Editing a nanobody against a Gemmata RNA methyltransferase

A loop phenylalanine, next to a leucine on the adjoining strand, marked the site that a nanobody was designed to cover on an RNA methyltransferase from Gemmata. All structures and binding changes described here were computed, not measured.

Target sequence: MPGPRKTSAKATTDPQLVERVRVVLNGTRSVVEKKLFGGIAWLLNGNVCVGVWQRWLIARLGGDDVAALRDPNVRPFDITGKPMRGWVKVEPAGCATDDELRDWVQQCVAFVRTLPVK

Starting nanobody: QVQLQESGGGLVQAGGSLRLSCAASGTNFRIYVMGWYRQAPGKERELVASIIILMGINYADSVKGRFTISRDNAKNTVYLQMNSLKPEDTAVYYCAVYTTDDDDDNTIKSYWGQGTQVTVSS

This is the structural model for those sequences.
């Protein structure tokens, strides 16, 4: 066998947050769940809408990203070393309640519905 | 393991064009990001352009409208078409890919090419 695998315990996507997002998206039509970057992405009409990666909710907000970044629980999404405009990551404290999570997910859905269906 | 082979660098006069290529090879990996970074002497490495599967393309502000990234998925090859080159574009350009192993999709690994020199003279 090859040498020991790198442990990814802290890099592991939070399964409780994944399940909470599934619950919020229950009843939203045309949503597809896919693995991405070791996390989970939900695509609405073929467009990535929201995701969970490690501890974070990954939110696609389009132009509302700038306003969201004023929240101390919101960080730039920068997996490539450069912030991706239109995307943020939300700390667990920023989506701790179901109402908070639902609000984030609904903002993402609203934005993605403005995009062409793929 | 992923191996990257870069080509296409060289010397060009300002206003000219170059096309960089980077082919990724290996087994048992899934590529999520392919991109180009550059590092000029005395500066930190910076993202030039990247393609992120399902999430789109990113460009550095300094290259928007002049550089175009593209990908040939069948060949696992990424290209950077560099037009209207300026002396400020002079740098070593690195191809990078971000992957997961087929059997461990919780760990993101990055692989980097050897770098190719681009020199733009005035």
């Amino acid at each position: 066998m090859p040498g020991p695998r790198k442990t990814s315990a802290k890099a592991t996507t939070d399964p409780q947050l994944v399940e909470r997002v599934r619950v919020v998206l229950n009843g939203t039509r045309s949503v597809v769940e896919k693995k991405l970057f070791g996390g989970i992405a939900w695509l609405l009409n073929g467009n990535v809408c929201v995701g969970v990666w490690q501890r974070w909710l990954i939110a696609r907000l389009g132009g509302d990203d700038v306003a969201a970044l004023r929240d101390p629980n919101v960080r730039p999404f920068d997996i490539t070393g450069k912030p991706m405009r239109g995307w943020v990551k939300v700390e667990p404290a920023g989506c701790a309640t179901d109402d908070e999570l639902r609000d984030w997910v609904q903002q993402c859905v609203a934005f993605v519905r403005t995009l062409p269906v793929k | 393991q992923v191996q990257l082979q870069e080509s296409g660098g060289g010397l060009v006069q300002a206003g000219g064009s170059l096309r960089l290529s980077c082919a990724a090879s290996g087994t048992n990996f899934r590529i999520y990001v392919m991109g180009w970074y550059r590092q000029a002497p005395g500066k930190e490495r910076e993202l030039v352009a990247s393609i992120i599967i399902l999430m789109g393309i990113n460009y550095a502000d300094s290259v928007k409208g002049r550089f175009t990234i593209s990908r040939d998925n069948a060949k696992n090859t990424v290209y950077l078409q560099m037009n209207s080159l300026k002396p400020e574009d002079t740098a070593v350009y690195y191809c990078a890919v971000y992957t997961t192993d087929d059997d461990d999709d919780n760990t993101i690994k990055s692989y980097w090419g050897q770098g190719t020199q681009v020199t733009v003279s005035s």

Numbering runs sequentially along each chain rather than by an antibody scheme. At the start, binder Y32, V33, I52, M55 and I108 surrounded that phenylalanine, target F37. Each variant was made by editing the best binder so far, the running best, and was compared with it.

The first variant, Y98F in CDR3, was predicted to enhance binding. Both rings only grazed target I79 and T80, so the contacts did not explain the gain, though losing a hydroxyl may have suited the nonpolar I79. This became the running best.

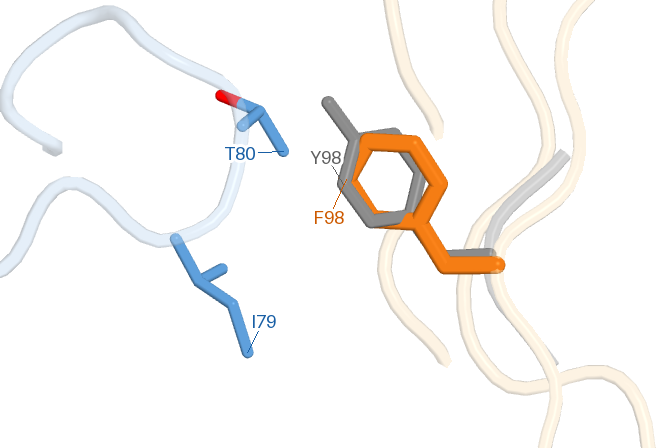
Y98F beside target I79 and T80, with the old side chain gray, the new one orange and target residues blue. Throughout, dashed lines are the polar contacts of just the one model drawn; the description keeps to bonds found in a majority of the models.

F98L+N106D, both in CDR3, left predicted binding about level. Binder L98 settled against target P4 and I79, while position 106 traded packing on target T12 for a backbone hydrogen bond with A11. Binder Y37, S50 and N58 gained contacts, but M55 left target M84 and binder D105 lost its salt bridge to target K35. Gains and losses may have cancelled, and neither edit was kept.

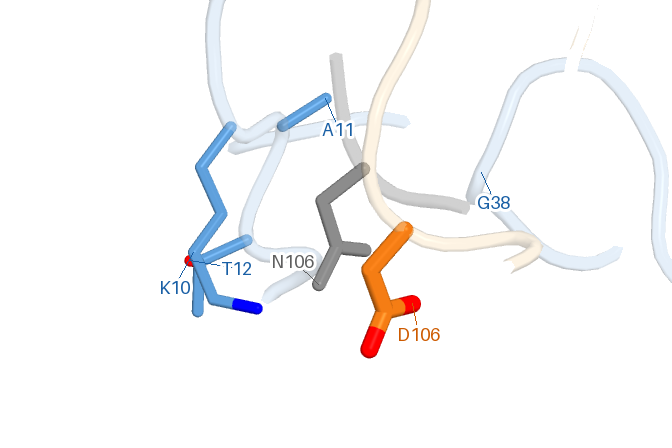
N106D with target K10, A11, T12 and G38.

For D105M+T107Q in CDR3, the prediction was greatly impaired binding. Binder D105 had paired with target K35, whereas binder T107 had no steady partner. The variant could not be placed reliably. Methionine cannot form a salt bridge, making it the likelier culprit, although the edits were not separated.

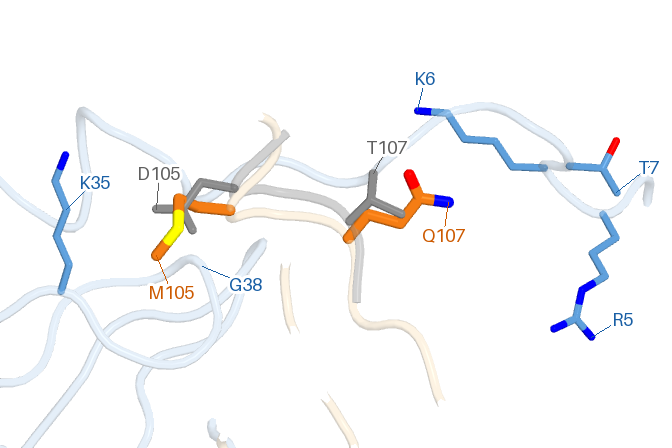
D105M+T107Q with target R5, K6, T7, K35 and G38.

Y59L+D105K also appeared in the model to impair binding severely, leaving no trustworthy pose. Binder Y59, in CDR2, had merely brushed target K82. The other edit put a positive charge where aspartate had faced target K35, so repulsion was a plausible but unproven cause.

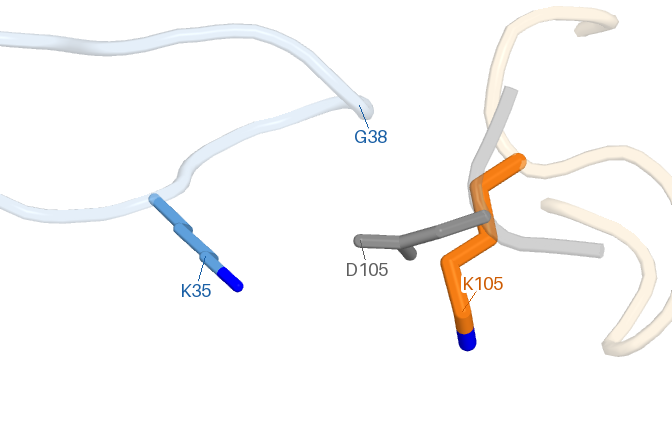
D105K with target K35 and G38.

With Y32G+L54M, predicted binding stayed roughly flat. In CDR1, binder Y32 had rested on target L36 and F37, and glycine scarcely reached F37. In CDR2, M54 packed against target L36, which leucine had only skimmed. Binder T100 gained contact with target F37 as binder I52 lost it. This redistribution may have made up for the missing ring, and the running best stood.

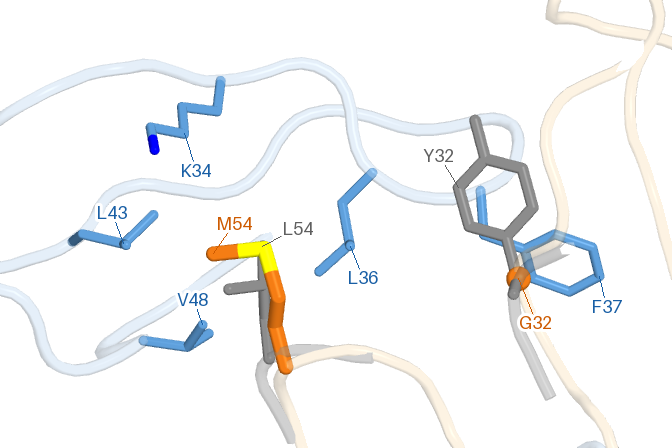
Y32G+L54M with target K34, L36, F37, L43 and V48.

The computed result for Y32I+M55I was improved binding. Binder I32 kept target F37 but gave up L36. In CDR2, I55 kept target F77 and W87 and reached V48, releasing L36, F37 and M84. Binder R45, I53 and L54 also gained contacts with target K82, F37 and K34, respectively. Compact, branched side chains may have fitted this hydrophobic surface better, though neither edit could be credited alone. Both were carried forward.

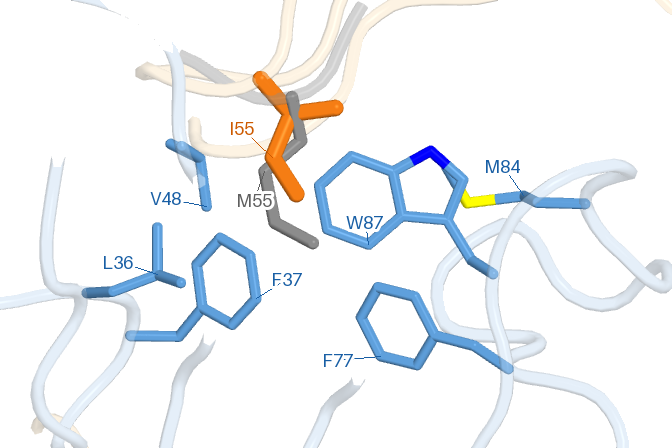
M55I among target L36, F37, V48, F77, M84 and W87.

D103Q in CDR3 was predicted to weaken binding sharply. The aspartate had no consistent target contact, yet the variant had no dependable pose. The contacts did not explain this. An effect on loop shape, or on attraction to the target's basic residues, was possible.

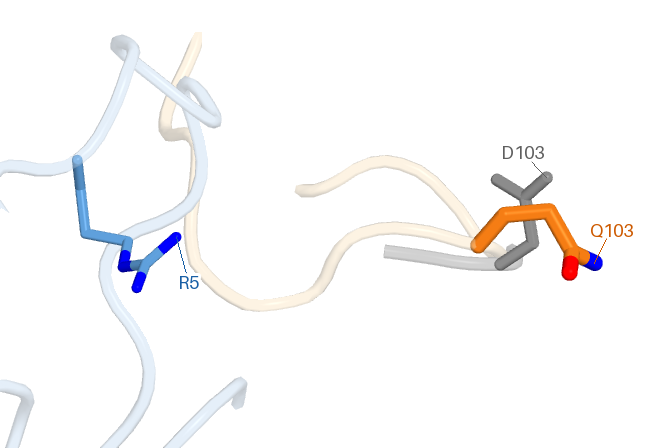
D103Q with target R5.

F98L, now alone, sent predicted binding far down. Binder F98 had come to rest on target T80, whereas leucine met target P4 in a shifted pose. The recent contacts of binder R45, I53 and L54 vanished, although binder N58 reached target M84. Since F98L had been tolerated alongside N106D in an earlier design, its cost seemed to depend on the surrounding sequence.

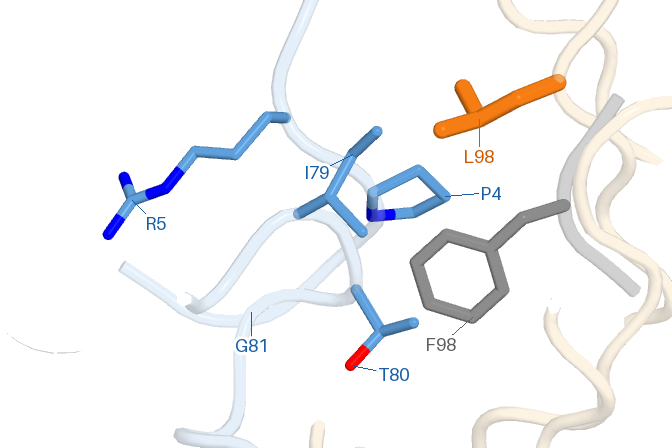
F98L with target P4, R5, I79, T80 and G81.

For I52N+D104Y, the model gave much poorer binding and no reliable placement. Binder I52, in CDR2, had lain against target T80 and M84, while binder D104, in CDR3, had no stable partner. A polar amide may have spoiled the packing, or the loss of a CDR3 charge may have mattered.

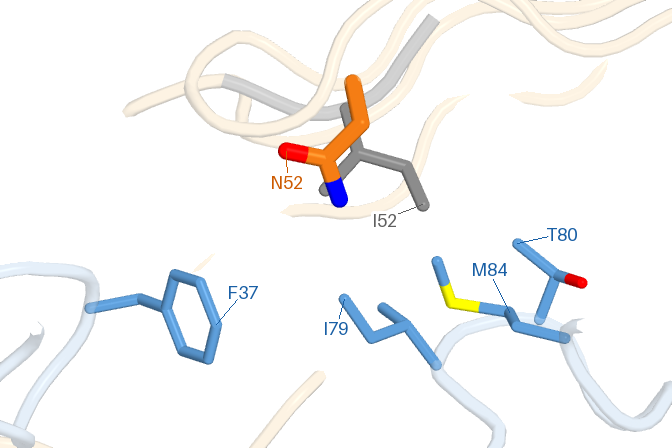
I52N with target F37, I79, T80 and M84.

I55L+D103L was expected to impair binding greatly. Binder L55 retained target V48, F77 and W87 and added F37 and M84, while position 103 made no steady contact before or after. Broader contact thus did not guarantee a better design. The D103Q result cast suspicion on losing the aspartate, without clearing I55L.

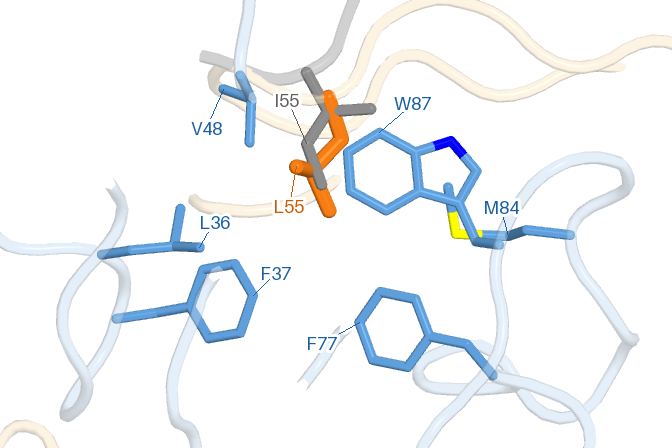
I55L among target L36, F37, V48, F77, M84 and W87.

I32Y+D103W brought predicted binding down. The restored tyrosine covered target L36 as well as F37, and the tryptophan, like the aspartate, found no lasting partner. The pose moved, exchanging contacts from binder R45, I53 and L54 for ones from V33, L47 and S50. Either edit could have been responsible, but replacing binder D103 again accompanied a loss.

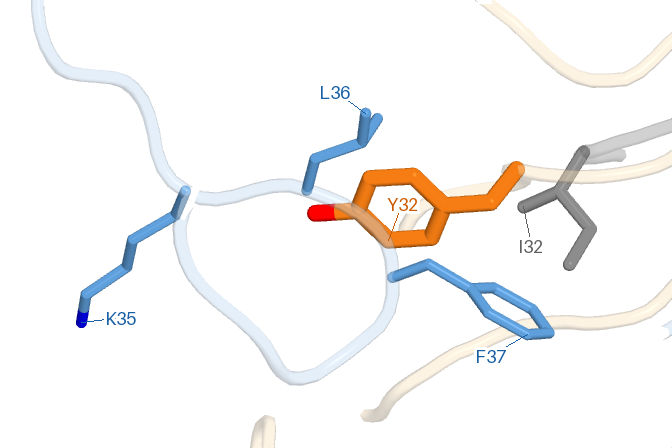
I32Y with target K35, L36 and F37.

The prediction for L54G was far weaker binding, with the pose left uncertain. Binder L54 had leaned on target K34 and L36 along a strand. Glycine removes that packing surface and loosens the backbone, and either effect could have unsettled CDR2.

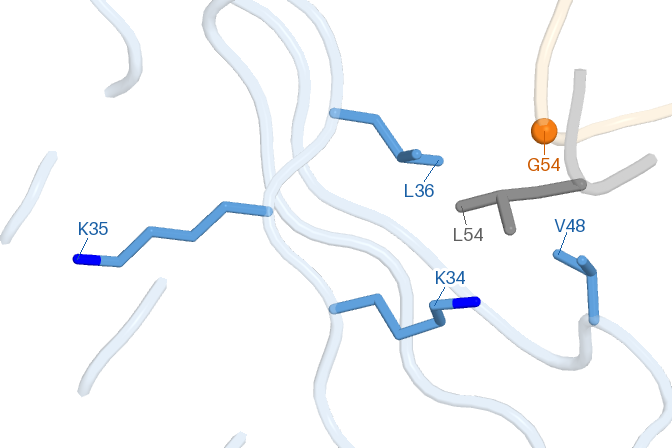
L54G with target K34, K35, L36 and V48.

V33A in CDR1 appeared in the model to enhance binding. Both side chains touched target I79 and T80 only lightly, but the nanobody shifted. Binder S50 gained packing and a hydrogen bond with target T80, and binder I52 reached target I79, while binder R45, I53 and I55 lost their respective contacts with target K82, F37 and V48. The smaller residue perhaps let its neighbors settle against the target loop. This became the running best.

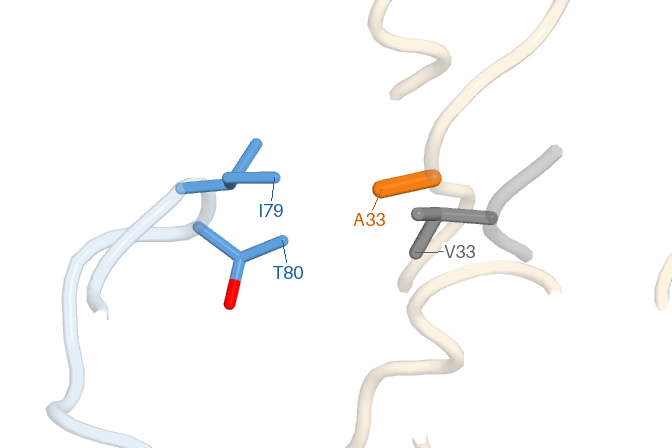
V33A with target I79 and T80.

I52L lowered predicted binding. Leucine kept target I79 and M84 but exchanged F37 for T80. Although binder I108 gained target I79, target K82 lost both its hydrogen bond to the backbone of binder Y59 and its salt bridge to binder D61. With size and hydrophobicity conserved, the position of the side chain's branch probably mattered.

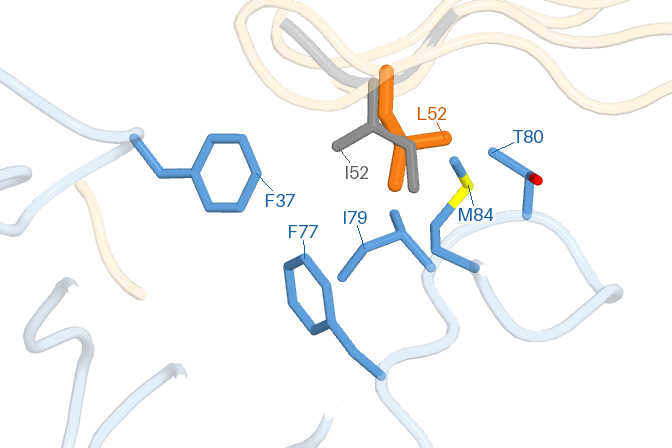
I52L among target F37, F77, I79, T80 and M84.

For G56Y in CDR2, computed binding was much worse. Glycine had just grazed target M84, whereas tyrosine packed against it and hydrogen-bonded to the backbone of target R85. Despite further gains at binder I55 and N106, binder L54, I55 and N58 lost their respective contacts with target K34, F77 and P83. The ring may have won its contacts by displacing the rest of CDR2.

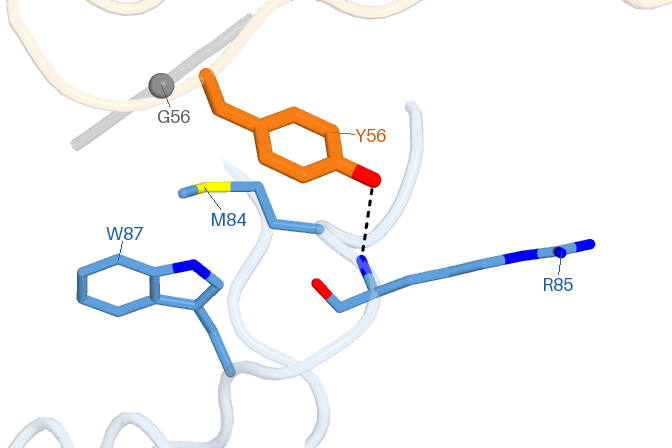
G56Y with target M84, R85 and W87.

R30F+D103W was predicted to impair binding severely and gave no credible pose. Binder R30, in CDR1, had lain against target F37, and binder D103 now lightly touched target K10. Both charged residues became aromatic together, so their effects could not be separated.

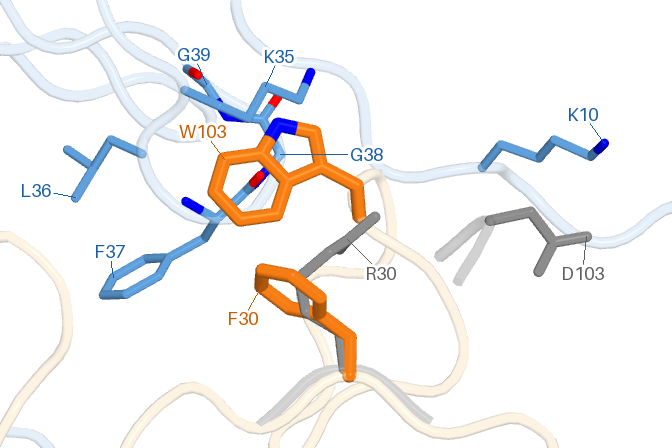
R30F+D103W laid onto the earlier design's pose, with target K10, K35, L36, F37, G38 and G39.

With I52F+D105I, predicted binding fell steeply, and the nanobody could not be positioned with confidence. Binder D105 had by now been hydrogen-bonding to target W53 and the G38 backbone, with a backbone hydrogen bond to target Q54 as well. An isoleucine side chain cannot hydrogen-bond, and phenylalanine may have crowded the space that binder I52 filled among target F37, I79 and M84. Either could explain the loss.

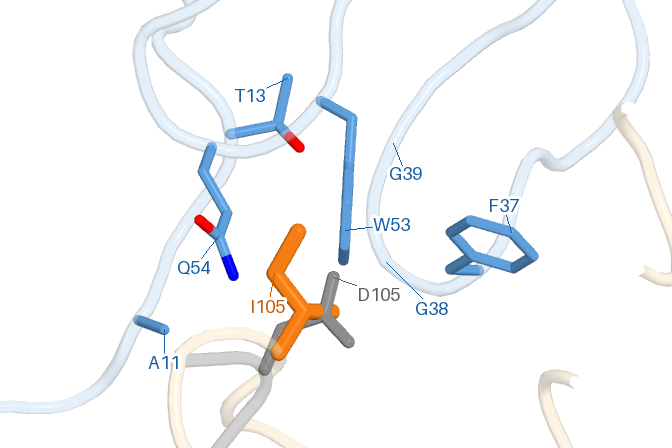
D105I laid onto the earlier design's pose, with target residues including G38, W53 and Q54.

The modelled outcome for D102I+S110T, both in CDR3, was improved binding. Neither position held a steady target contact before or after. Elsewhere, binder R30 gained a hydrogen bond to the backbone of target F37, binder I32 packed against target W53, and binder N106 hydrogen-bonded to target Q54. The benefit was presumably indirect, perhaps through loop shape, and could not be assigned to one edit. Both were kept.

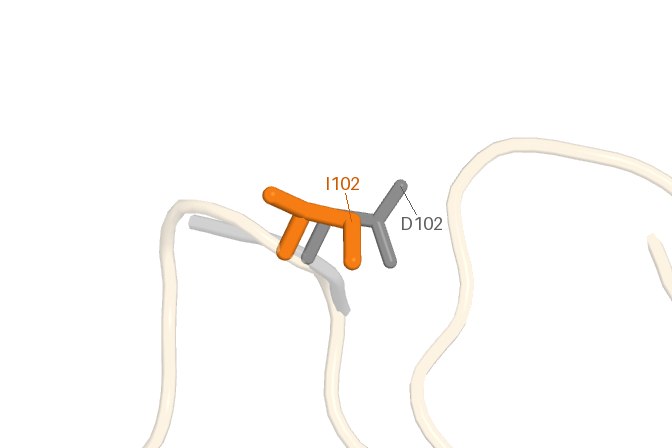
D102I, with no target residue close enough to be drawn.

That variant was the overall best. It carried Y32I+V33A+M55I+Y98F+D102I+S110T and was predicted to bind far better than the start, with a confidently modelled interface.

Final nanobody: QVQLQESGGGLVQAGGSLRLSCAASGTNFRIIAMGWYRQAPGKERELVASIIILIGINYADSVKGRFTISRDNAKNTVYLQMNSLKPEDTAVYYCAVFTTDIDDDNTIKTYWGQGTQVTVSS

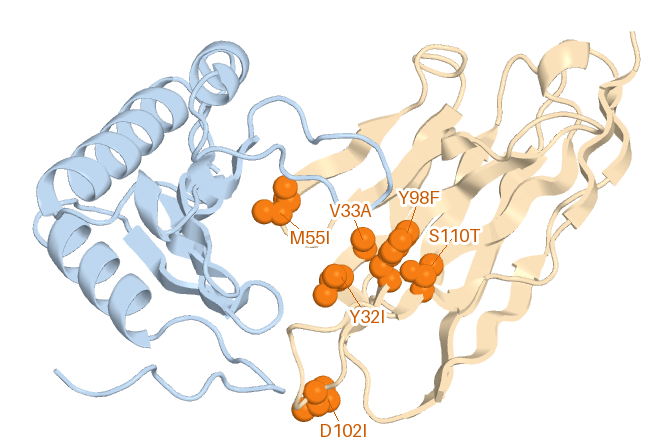
The final complex, with the target pale blue, the binder pale orange and side chains that differ from the start as orange spheres.

Overall, the predictions favored aliphatic side chains over the target's hydrophobic patch: binder I32 and I52 on target F37 and I79, binder L54 on target K34, L36 and V48, and binder I55 on target L36, F77, M84 and W87. Near target I79 and T80, they preferred a small alanine at binder position 33 and phenylalanine at 98. Polar contacts bordered this core, with binder Y37 and S50 bonding to target T80, binder N58, Y59 and D61 holding target K82, binder R30 meeting the backbone of target F37, and binder D105 and N106 between them engaging target G38, W53 and Q54.

On the binder, the predictions argued against glycine at 54, tyrosine at 56, leucine at 52 and, in the later design, leucine at 98. They also favored keeping aspartate at 103 and 105. Every variant that replaced either fared worse, although D105 was only ever changed alongside another residue and D103 hardly touched the target.